# Sequence Changes in a Two-Helix Minibinder against an AbiEi Family Antitoxin Domain

The target is the type IV toxin-antitoxin system AbiEi family antitoxin domain-containing protein from Thermoleophilia, in a sequence that may be one domain of the whole: MPGFRYTQLAERAAETFGYLTGEDARDLGVPMGTLNALARRGQLERVDHGTYRVPLIPPNRLDPYMLATLWPDRRGRISHESALDLYGISDVNPDKIHITVPAGYRTHREIPPLYVLHREDLQPTDQDSFEGVPVVTATKAIRQAHEQRLRRSLVEQAIDEAARGGWLRRREATQLRAELLGEPVA

The binder is a minibinder of 69 residues, and its starting sequence is: MRKRVERLFRLLKRILVRIYLLLEEIVEKFGGGNPENREIAEELLEIYQEAWKKMEEMQRRFHRRMRRQ

Computed backbone of the complex, before any changes:
Amino acid sequence: MPGFRYTQLAERAAETFGYLTGEDARDLGVPMGTLNALARRGQLERVDHGTYRVPLIPPNRLDPYMLATLWPDRRGRISHESALDLYGISDVNPDKIHITVPAGYRTHREIPPLYVLHREDLQPTDQDSFEGVPVVTATKAIRQAHEQRLRRSLVEQAIDEAARGGWLRRREATQLRAELLGEPVA
Amino acid sequence: MRKRVERLFRLLKRILVRIYLLLEEIVEKFGGGNPENREIAEELLEIYQEAWKKMEEMQRRFHRRMRRQ
């Protein structure tokens, strides 16, 4: 039967597509043994070491991105080419999920081959959300991808599509074209 | 505005989960084993699942409008 603890966990999980981490348990004062017992009873699904899912919350098409942000102890934001893909603003096809974490982030766990961690302290003005998924701003993502030598045509596409979609103001797009593509400022 | 809408959808999802779990508890307390109560519980789950899907559809439509130019 769901009790007070399960309801707290489920409400918390609702904000992150139904996923729970050990950090969530600590924040709510729930022992890890309780999470394990809930999983044994089928009230939680074990997704990965230290990550559980509340089954009553339906799957989300963005689950892989959410899971990626949670893997580094909830410290991750989707970034670089993966943010361009998430926003749908460039025809990129990254084979790994790029995640930016704090510069001082350290872990004893092996980084999954599917993820690329980038260590950088993001400013609050670099941070955004896409349908609930923590992500860097479109501006930051475009700069990050350009720094990693994304093709000029894909950078240009990202700027154009981000402006069309309202992720960049017209002035920001003009500034990015000048900065990254060498185009004259109007 | 976009940040406020994101916060509202997060809040709505928490509220929906809480309401569903409270209703499920009430149905369970009034009559495990009663076939009529089992049908009510199944209907509650269906209503909850549909409401969740509609919330996500609305969130996507709102995001699309914010991206429309």

## The binding site and the starting interface

Two binder helices lie against the target. Three features of the site matter most. The first is an acidic stretch of target helix, with Glu11 and Glu15 close to Ala10 and Ala14. The second is a largely nonpolar loop formed by Leu56, Ile57 and Pro58. The third is an edge where the acidic residues Asp128 and Glu131 lie near Gly165, Gly166 and Trp167.

In the starting design, Arg14 and Arg18 of the binder's first helix form salt bridges with the target's acidic helix, and Arg2 forms one with Asp128. Val17 and Leu21 cover nonpolar surface between that helix and the loop. From the second helix, Tyr48 and Trp52 sit on the loop, while Arg60 and Arg67 reach the far edge.

Everything reported here is computational: the structures are modelled, and the outcomes are a model's estimate of the interface, with no laboratory measurement behind either. Each design is compared with the parent sequence, meaning the best design so far.

## Arg10→Leu

Arg10 lies on the first helix and packs against the target's Glu15. The substitution exchanges a long, charged side chain for a shorter, nonpolar one.

Predicted binding of this binder to the target, given Arg10→Leu, stays level, and the parent sequence is kept. Leu10 still packs on Glu15. Elsewhere, Arg67 gains a hydrogen bond to the backbone of Gly165 and Leu21 loses its contact with Pro2. The charge at position 10 is probably not essential, since no salt bridge depended on it.

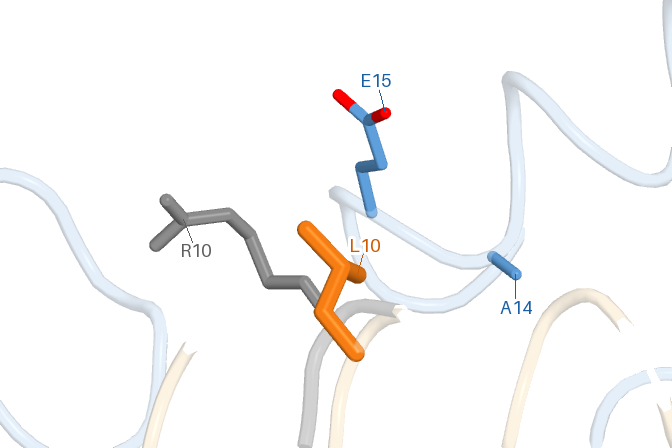
Close-up of Arg10→Leu with target residues Ala14 and Glu15, the old side chain in gray, the new one in orange and the target in blue. These views use one predicted model apiece and draw its polar contacts as dashes; a bond that most other predictions lack is treated as absent in the text.

## Lys13→Gln

Lys13, also on the first helix, makes only a slight contact with the target's Ala14. Glutamine is polar but uncharged.

After Lys13→Gln, the binder is predicted to hold on to the target more loosely than the parent sequence does, so the lysine stays. Gln13 keeps the same slight contact, but neighbouring Arg10 no longer packs on Glu15. One plausible reason is the loss of a positive charge close to the target's acidic helix.

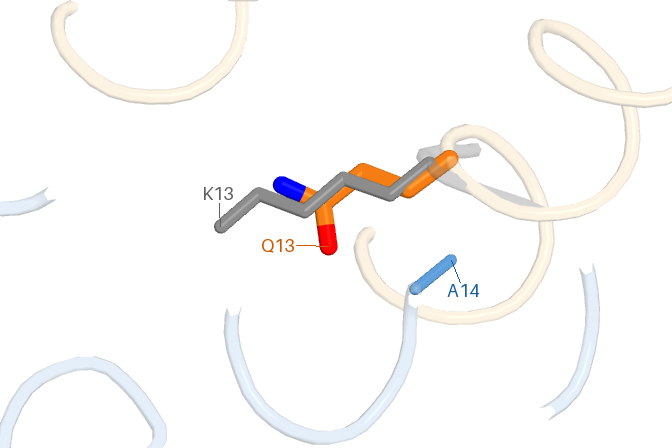
Close-up of Lys13→Gln with target residue Ala14.

## Glu6→Ser + Arg10→Lys + Arg60→Asn

Glu6 lies near the target's Ser129, Glu131 and Gly132 without firm contact. Arg10 packs on Glu15, and Arg60, on the second helix, packs on Glu131.

Of the two, the parent sequence and this triple variant, the better predicted binder is the parent sequence, which is retained. The modelled binder shifts on the target. Ser6 and Lys10 have no lasting contact, although Asn60 still touches Glu131. Arg67 gains a salt bridge with Asp128 and Lys53 a contact with Pro58, but Arg2 loses its salt bridge with Asp128 and Arg14 loses both its packing on Glu15 and its salt bridge there. The three substitutions cannot be separated here.

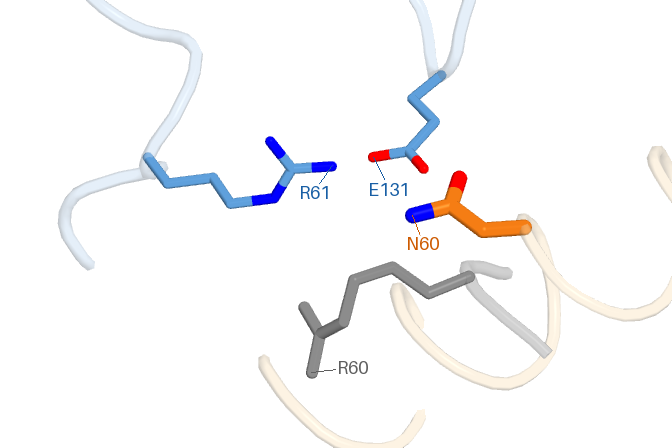
Close-up of Arg60→Asn with target residues Arg61 and Glu131.

## Lys13→Arg + Glu28→Arg + His63→Arg

Lys13 makes its slight contact with Ala14. Glu28, near the end of the first helix, packs on the target's Met1, and His63, on the second helix, lies close to Glu131 and Trp167.

Were the binder to take on all three substitutions, the expected result would be no change in binding, and none is carried forward. Arg13 packs on Ala14 and Arg63 on Glu131, while Arg28 leaves Met1. Arg67 gains contacts with Gly165 and Gly166, but Arg2 loses its salt bridge with Asp128, Arg14 its packing on Glu15 and Val17 its contact with Ile57. These gains and losses may roughly cancel.

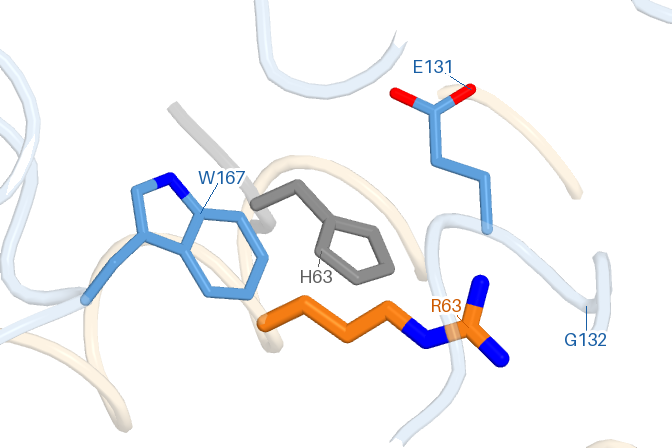
Close-up of His63→Arg with target residues Glu131, Gly132 and Trp167.

## Arg60→Gln + Arg68→Ile + Gln69→Leu

All three positions are at or near the end of the second helix. Arg60 packs on Glu131, Arg68 lies near Arg164 and Gly165 with little contact, and Gln69 has no steady contact.

The binder with these substitutions should bind the target as avidly as the parent sequence, which remains unchanged. Gln60 still packs on Glu131, whereas Ile68 and Leu69 find no stable partner, and Leu21 loses its contact with Pro2. Glutamine may be long enough to preserve the contact at position 60, although the other two substitutions could mask a small effect.

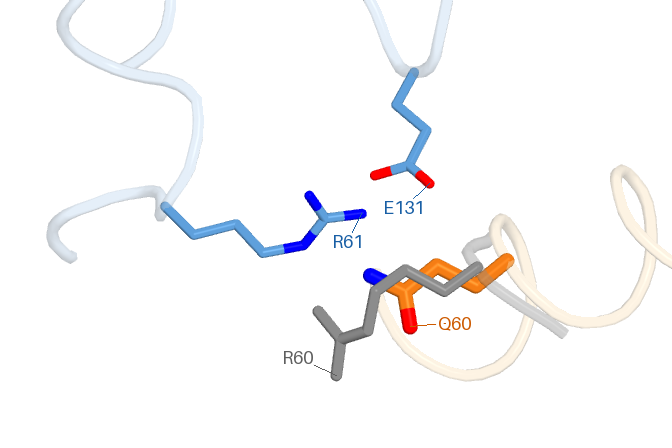
Close-up of Arg60→Gln with target residues Arg61 and Glu131.

## Glu6→Asp

Glu6 has only light contact with Ser129, Glu131 and Gly132. Aspartate keeps its negative charge on a shorter side chain.

Predicted binding, given Glu6→Asp, is essentially unaltered, and Glu6 is kept. Asp6 retains a light touch on Ser129 alone. Arg67 gains a hydrogen bond to the backbone of Gly165 and packing on Gly166, while Leu21 loses Pro2. With so little contact at the outset, position 6 probably has little to lose.

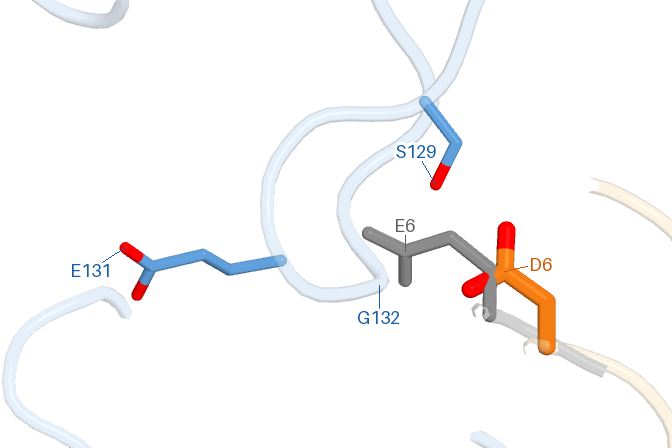
Close-up of Glu6→Asp with target residues Ser129, Glu131 and Gly132.

## Glu6→Asn + Arg10→Leu + Glu56→Asp

Glu6 again starts from light contacts, Arg10 from its packing on Glu15, and Glu56, on the second helix, from a slight contact with the target's Asn60.

With the three combined, the binder is predicted to grip the target about as tightly as the parent sequence does, and the parent does not change. Leu10 packs on Glu15 as the arginine did, while Asn6 and Asp56 make no steady contact. The contacts lost were weak ones, which may be why the prediction hardly moves.

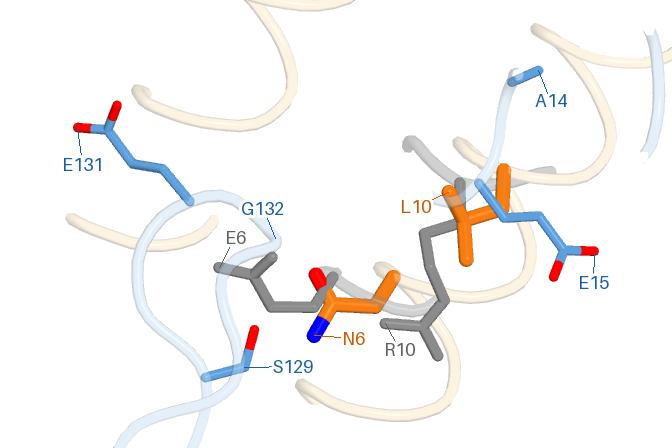
Close-up of Arg10→Leu and Glu6→Asn with target residues Ala14, Glu15, Ser129, Glu131 and Gly132.

## Glu28→Arg

Glu28 packs on Met1, the first residue of the target. Here its charge is reversed, with no other substitution.

Of the parent sequence and the Glu28→Arg variant, neither is predicted to be the better binder, so Glu28 remains. Arg28 loses Met1, and Leu21 loses Pro2, while Arg67 gains contacts with Gly165 and Gly166. Contact with the very start of the target chain seems to count for little.

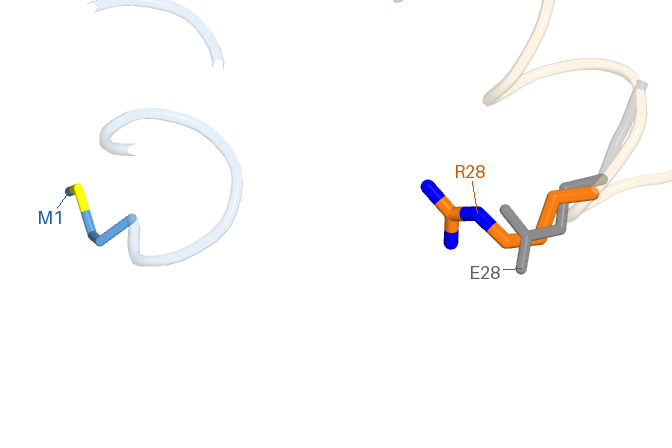
Close-up of Glu28→Arg with target residue Met1.

## Lys13→Asn + Tyr48→Leu + Trp52→Gln

Two of these positions are central to the second helix's interface. Tyr48 packs on Leu56 and hydrogen-bonds to its backbone, and Trp52 packs on Ala14, Ile57 and Pro58. Lys13 only grazes Ala14.

Were the binder to take on this combination, the predicted result would be a large loss of binding, and the parent sequence stands. The model no longer places the binder reliably, so the new side chains have no contacts that can be trusted. Removing two aromatic side chains from a nonpolar surface is a likely cause, but the share of each substitution is unknown.

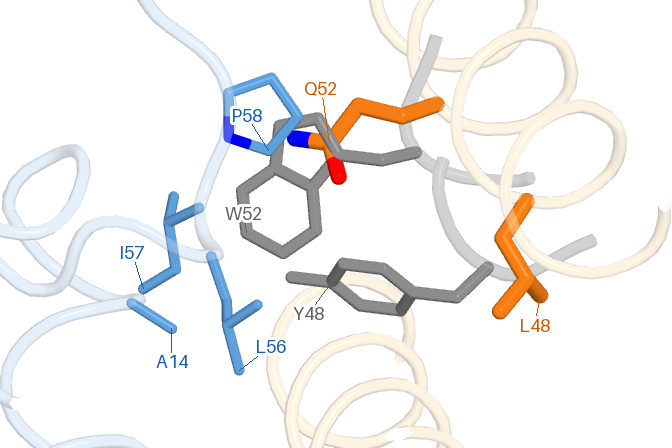
Close-up of Trp52→Gln and Tyr48→Leu with target residues Ala14, Leu56, Ile57 and Pro58.

## Arg60→Asn

Arg60 packs on Glu131. This design tests asparagine at the position alone.

The Arg60→Asn binder should bind the target less avidly than the parent sequence, and Arg60 is retained. Asn60 still touches Glu131, yet the binder shifts: Arg2 loses its salt bridge with Asp128 and Arg14 both its contacts with Glu15, while Arg67 gains a salt bridge with Asp128. This substitution is therefore enough to produce the shift seen in the earlier triple variant. Asparagine's short side chain may be the difficulty, since the longer, equally uncharged glutamine was tolerated in company.

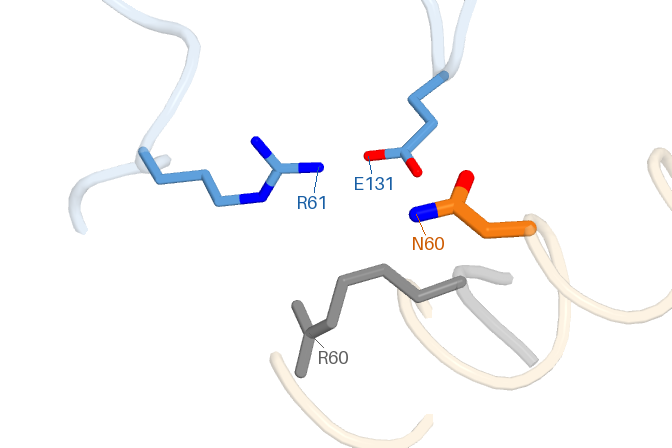
Close-up of Arg60→Asn as a single substitution with target residues Arg61 and Glu131.

## Arg14→His + Val17→Leu + Gln69→Trp

Arg14 packs on Glu11 and Glu15 and forms salt bridges with both. Val17 packs on Ala10, Glu11, Leu56 and Ile57. Gln69, the last residue, has no steady contact.

Predicted binding, given these three substitutions, drops sharply, and none is adopted. His14 merely grazes Glu11, Leu17 keeps only Ala10, and Trp69 contacts nothing steadily. Arg10 gains a salt bridge with Glu15, evidently without making up the loss. Losing the charge pairs of Arg14 probably contributes, but Val17→Leu was not tested separately.

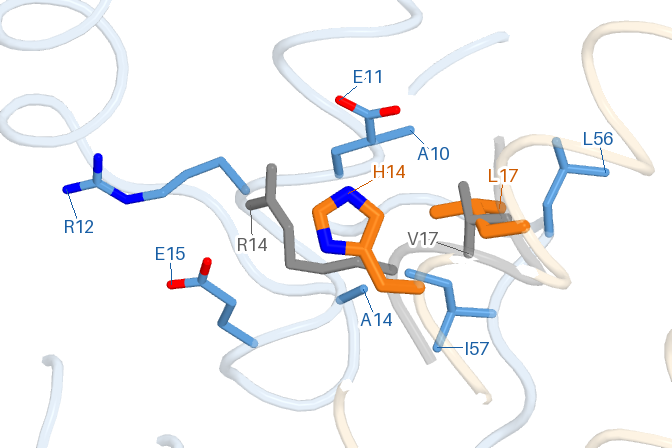
Close-up of Val17→Leu and Arg14→His with target residues Ala10, Glu11, Arg12, Ala14, Glu15, Leu56 and Ile57.

## Arg18→Lys

Arg18 packs on Glu11 and forms a salt bridge with it. Lysine also carries a positive charge.

After Arg18→Lys, the binder is expected to hold the target about as tightly as the parent sequence does, and Arg18 stays. Lys18 still packs on Glu11, though the salt bridge is no longer seen. The retained positive charge beside an acidic residue may explain the small effect.

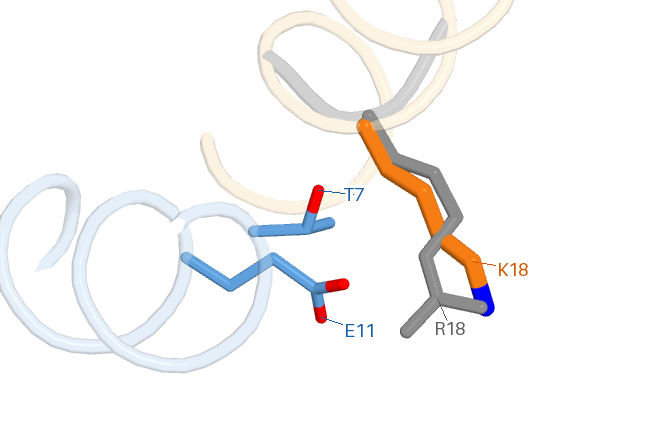
Close-up of Arg18→Lys with target residues Thr7 and Glu11.

## Met66→Val

Met66, on the second helix, has no steady contact with the target. Valine is smaller but also nonpolar.

Of the parent sequence and the Met66→Val variant, neither is the better predicted binder, and methionine is kept. Val66 makes no steady contact either, which fits a position that takes no direct part in the interface.

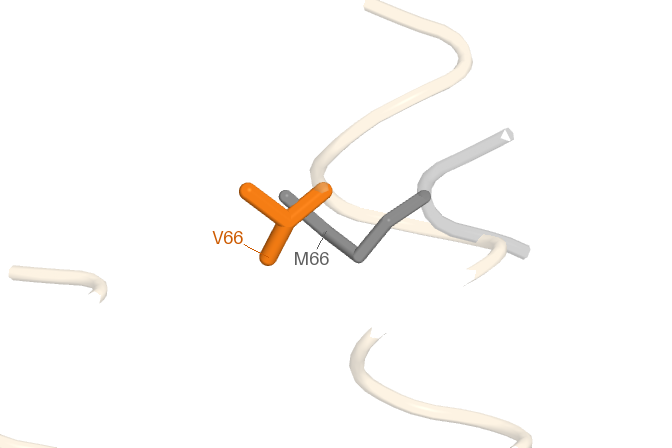
Close-up of Met66→Val, where no target residue is close enough to be drawn.

## Tyr48→Phe

Tyr48 packs on Leu56 and hydrogen-bonds to its backbone. Phenylalanine keeps the aromatic ring but lacks the hydroxyl group.

Were the binder to take on Tyr48→Phe, the predicted result would be an improvement in binding. Phe48 is carried forward in a new parent sequence. It packs on both Leu56 and Ile57. Around it, Leu45 gains a contact with Leu56, and Gln49 gains packing on Pro58 and a hydrogen bond to the backbone of Leu56. Val17 gives up Leu56 and Ile57, and Leu21 gives up Leu56. A wholly nonpolar ring probably suits this greasy loop, and Gln49 now supplies a hydrogen bond to Leu56.

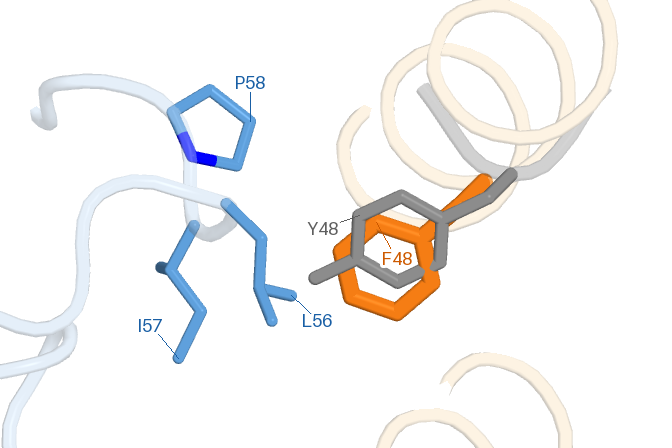
Close-up of Tyr48→Phe with target residues Leu56, Ile57 and Pro58.

## Glu25→Asp

In the parent sequence with Phe48, Glu25 packs on the target's Met1 and Pro2 and hydrogen-bonds to the backbone of Met1. Aspartate has the same charge but is shorter.

The Glu25→Asp binder should bind the target as avidly as the parent sequence, which still differs from the start only by Phe48. Asp25 loses all these contacts, probably because it is too short to keep them. As with Glu28, losing contact with the start of the target chain costs little in the prediction.

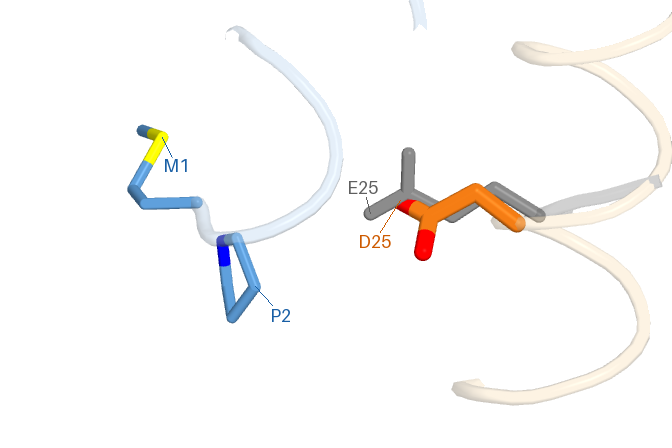
Close-up of Glu25→Asp with target residues Met1 and Pro2.

## Arg10→Leu + Arg64→Glu + Arg68→Leu

Arg10 packs on Glu15. Arg64 and Arg68, both on the second helix, have no steady contact with the target in the Phe48 parent.

Predicted binding, given this combination, rises, and all three substitutions join Phe48 in the parent sequence. Leu10 packs on Ala14 and Glu15, Leu68 packs on Gly165, and Glu64 touches nothing steadily. Leu21 regains Leu56, while Arg14 loses its salt bridge with Glu11 and its packing on Glu15, and Val17 loses Glu11. Added nonpolar contact may help, but the gain cannot be assigned to any one of the three.

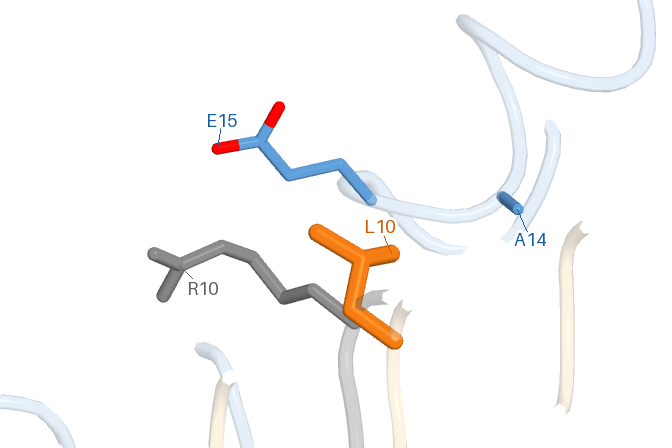
Close-up of Arg10→Leu in the Phe48 parent with target residues Ala14 and Glu15.

## The final design

The best design overall carries Arg10→Leu, Tyr48→Phe, Arg64→Glu and Arg68→Leu, and is predicted to bind far better than the start: MRKRVERLFLLLKRILVRIYLLLEEIVEKFGGGNPENREIAEELLEIFQEAWKKMEEMQRRFHERMRLQ

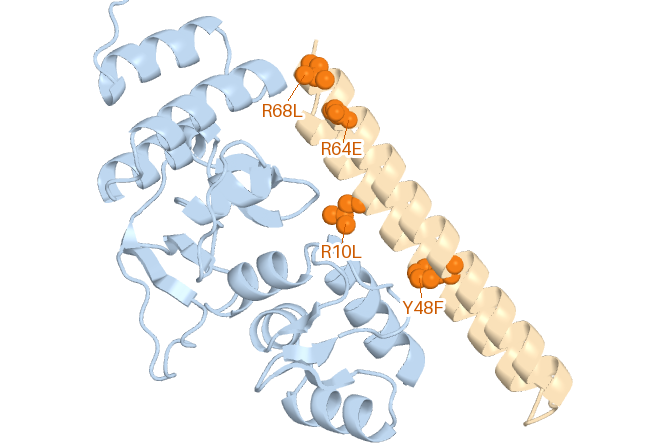
The whole final complex, with the target in pale blue, the binder in pale orange and the side chains that differ from the start shown as orange spheres.

## What this target wants from a binder

The predictions favor a nonpolar, aromatic centre on the second helix, set against the target's Leu56, Ile57 and Pro58. At position 48, phenylalanine surpasses tyrosine. Trp52 is best left alone: replacing it together with Tyr48 and Lys13 was predicted to be very costly, though its own share is unresolved.

Facing Glu11 and Glu15, the first helix is favored when it keeps positive charge. Lys13 should not become glutamine, whereas arginine there was tolerated among other substitutions. Position 18 accepts arginine or lysine. Arg14 appears valuable, but it was tested only alongside Val17→Leu and Gln69→Trp. Position 10 is more permissive: leucine is neutral alone and part of a favorable combination later.

At the far edge, position 60 favors a longer side chain. Arginine serves well, glutamine was tolerated in combination, and asparagine is best avoided. Leucine at position 68 belongs to the final improvement, whereas isoleucine gave no contact and no gain in another combination, so the preference remains tentative.

Contacts with the target's Met1 and Pro2 merit little effort. Nor is a new contact always a gain: Arg67 repeatedly picked up a hydrogen bond to Gly165 while predicted binding stayed level. The predictions favor protecting the nonpolar centre and the charges around it before adding contacts at the edges.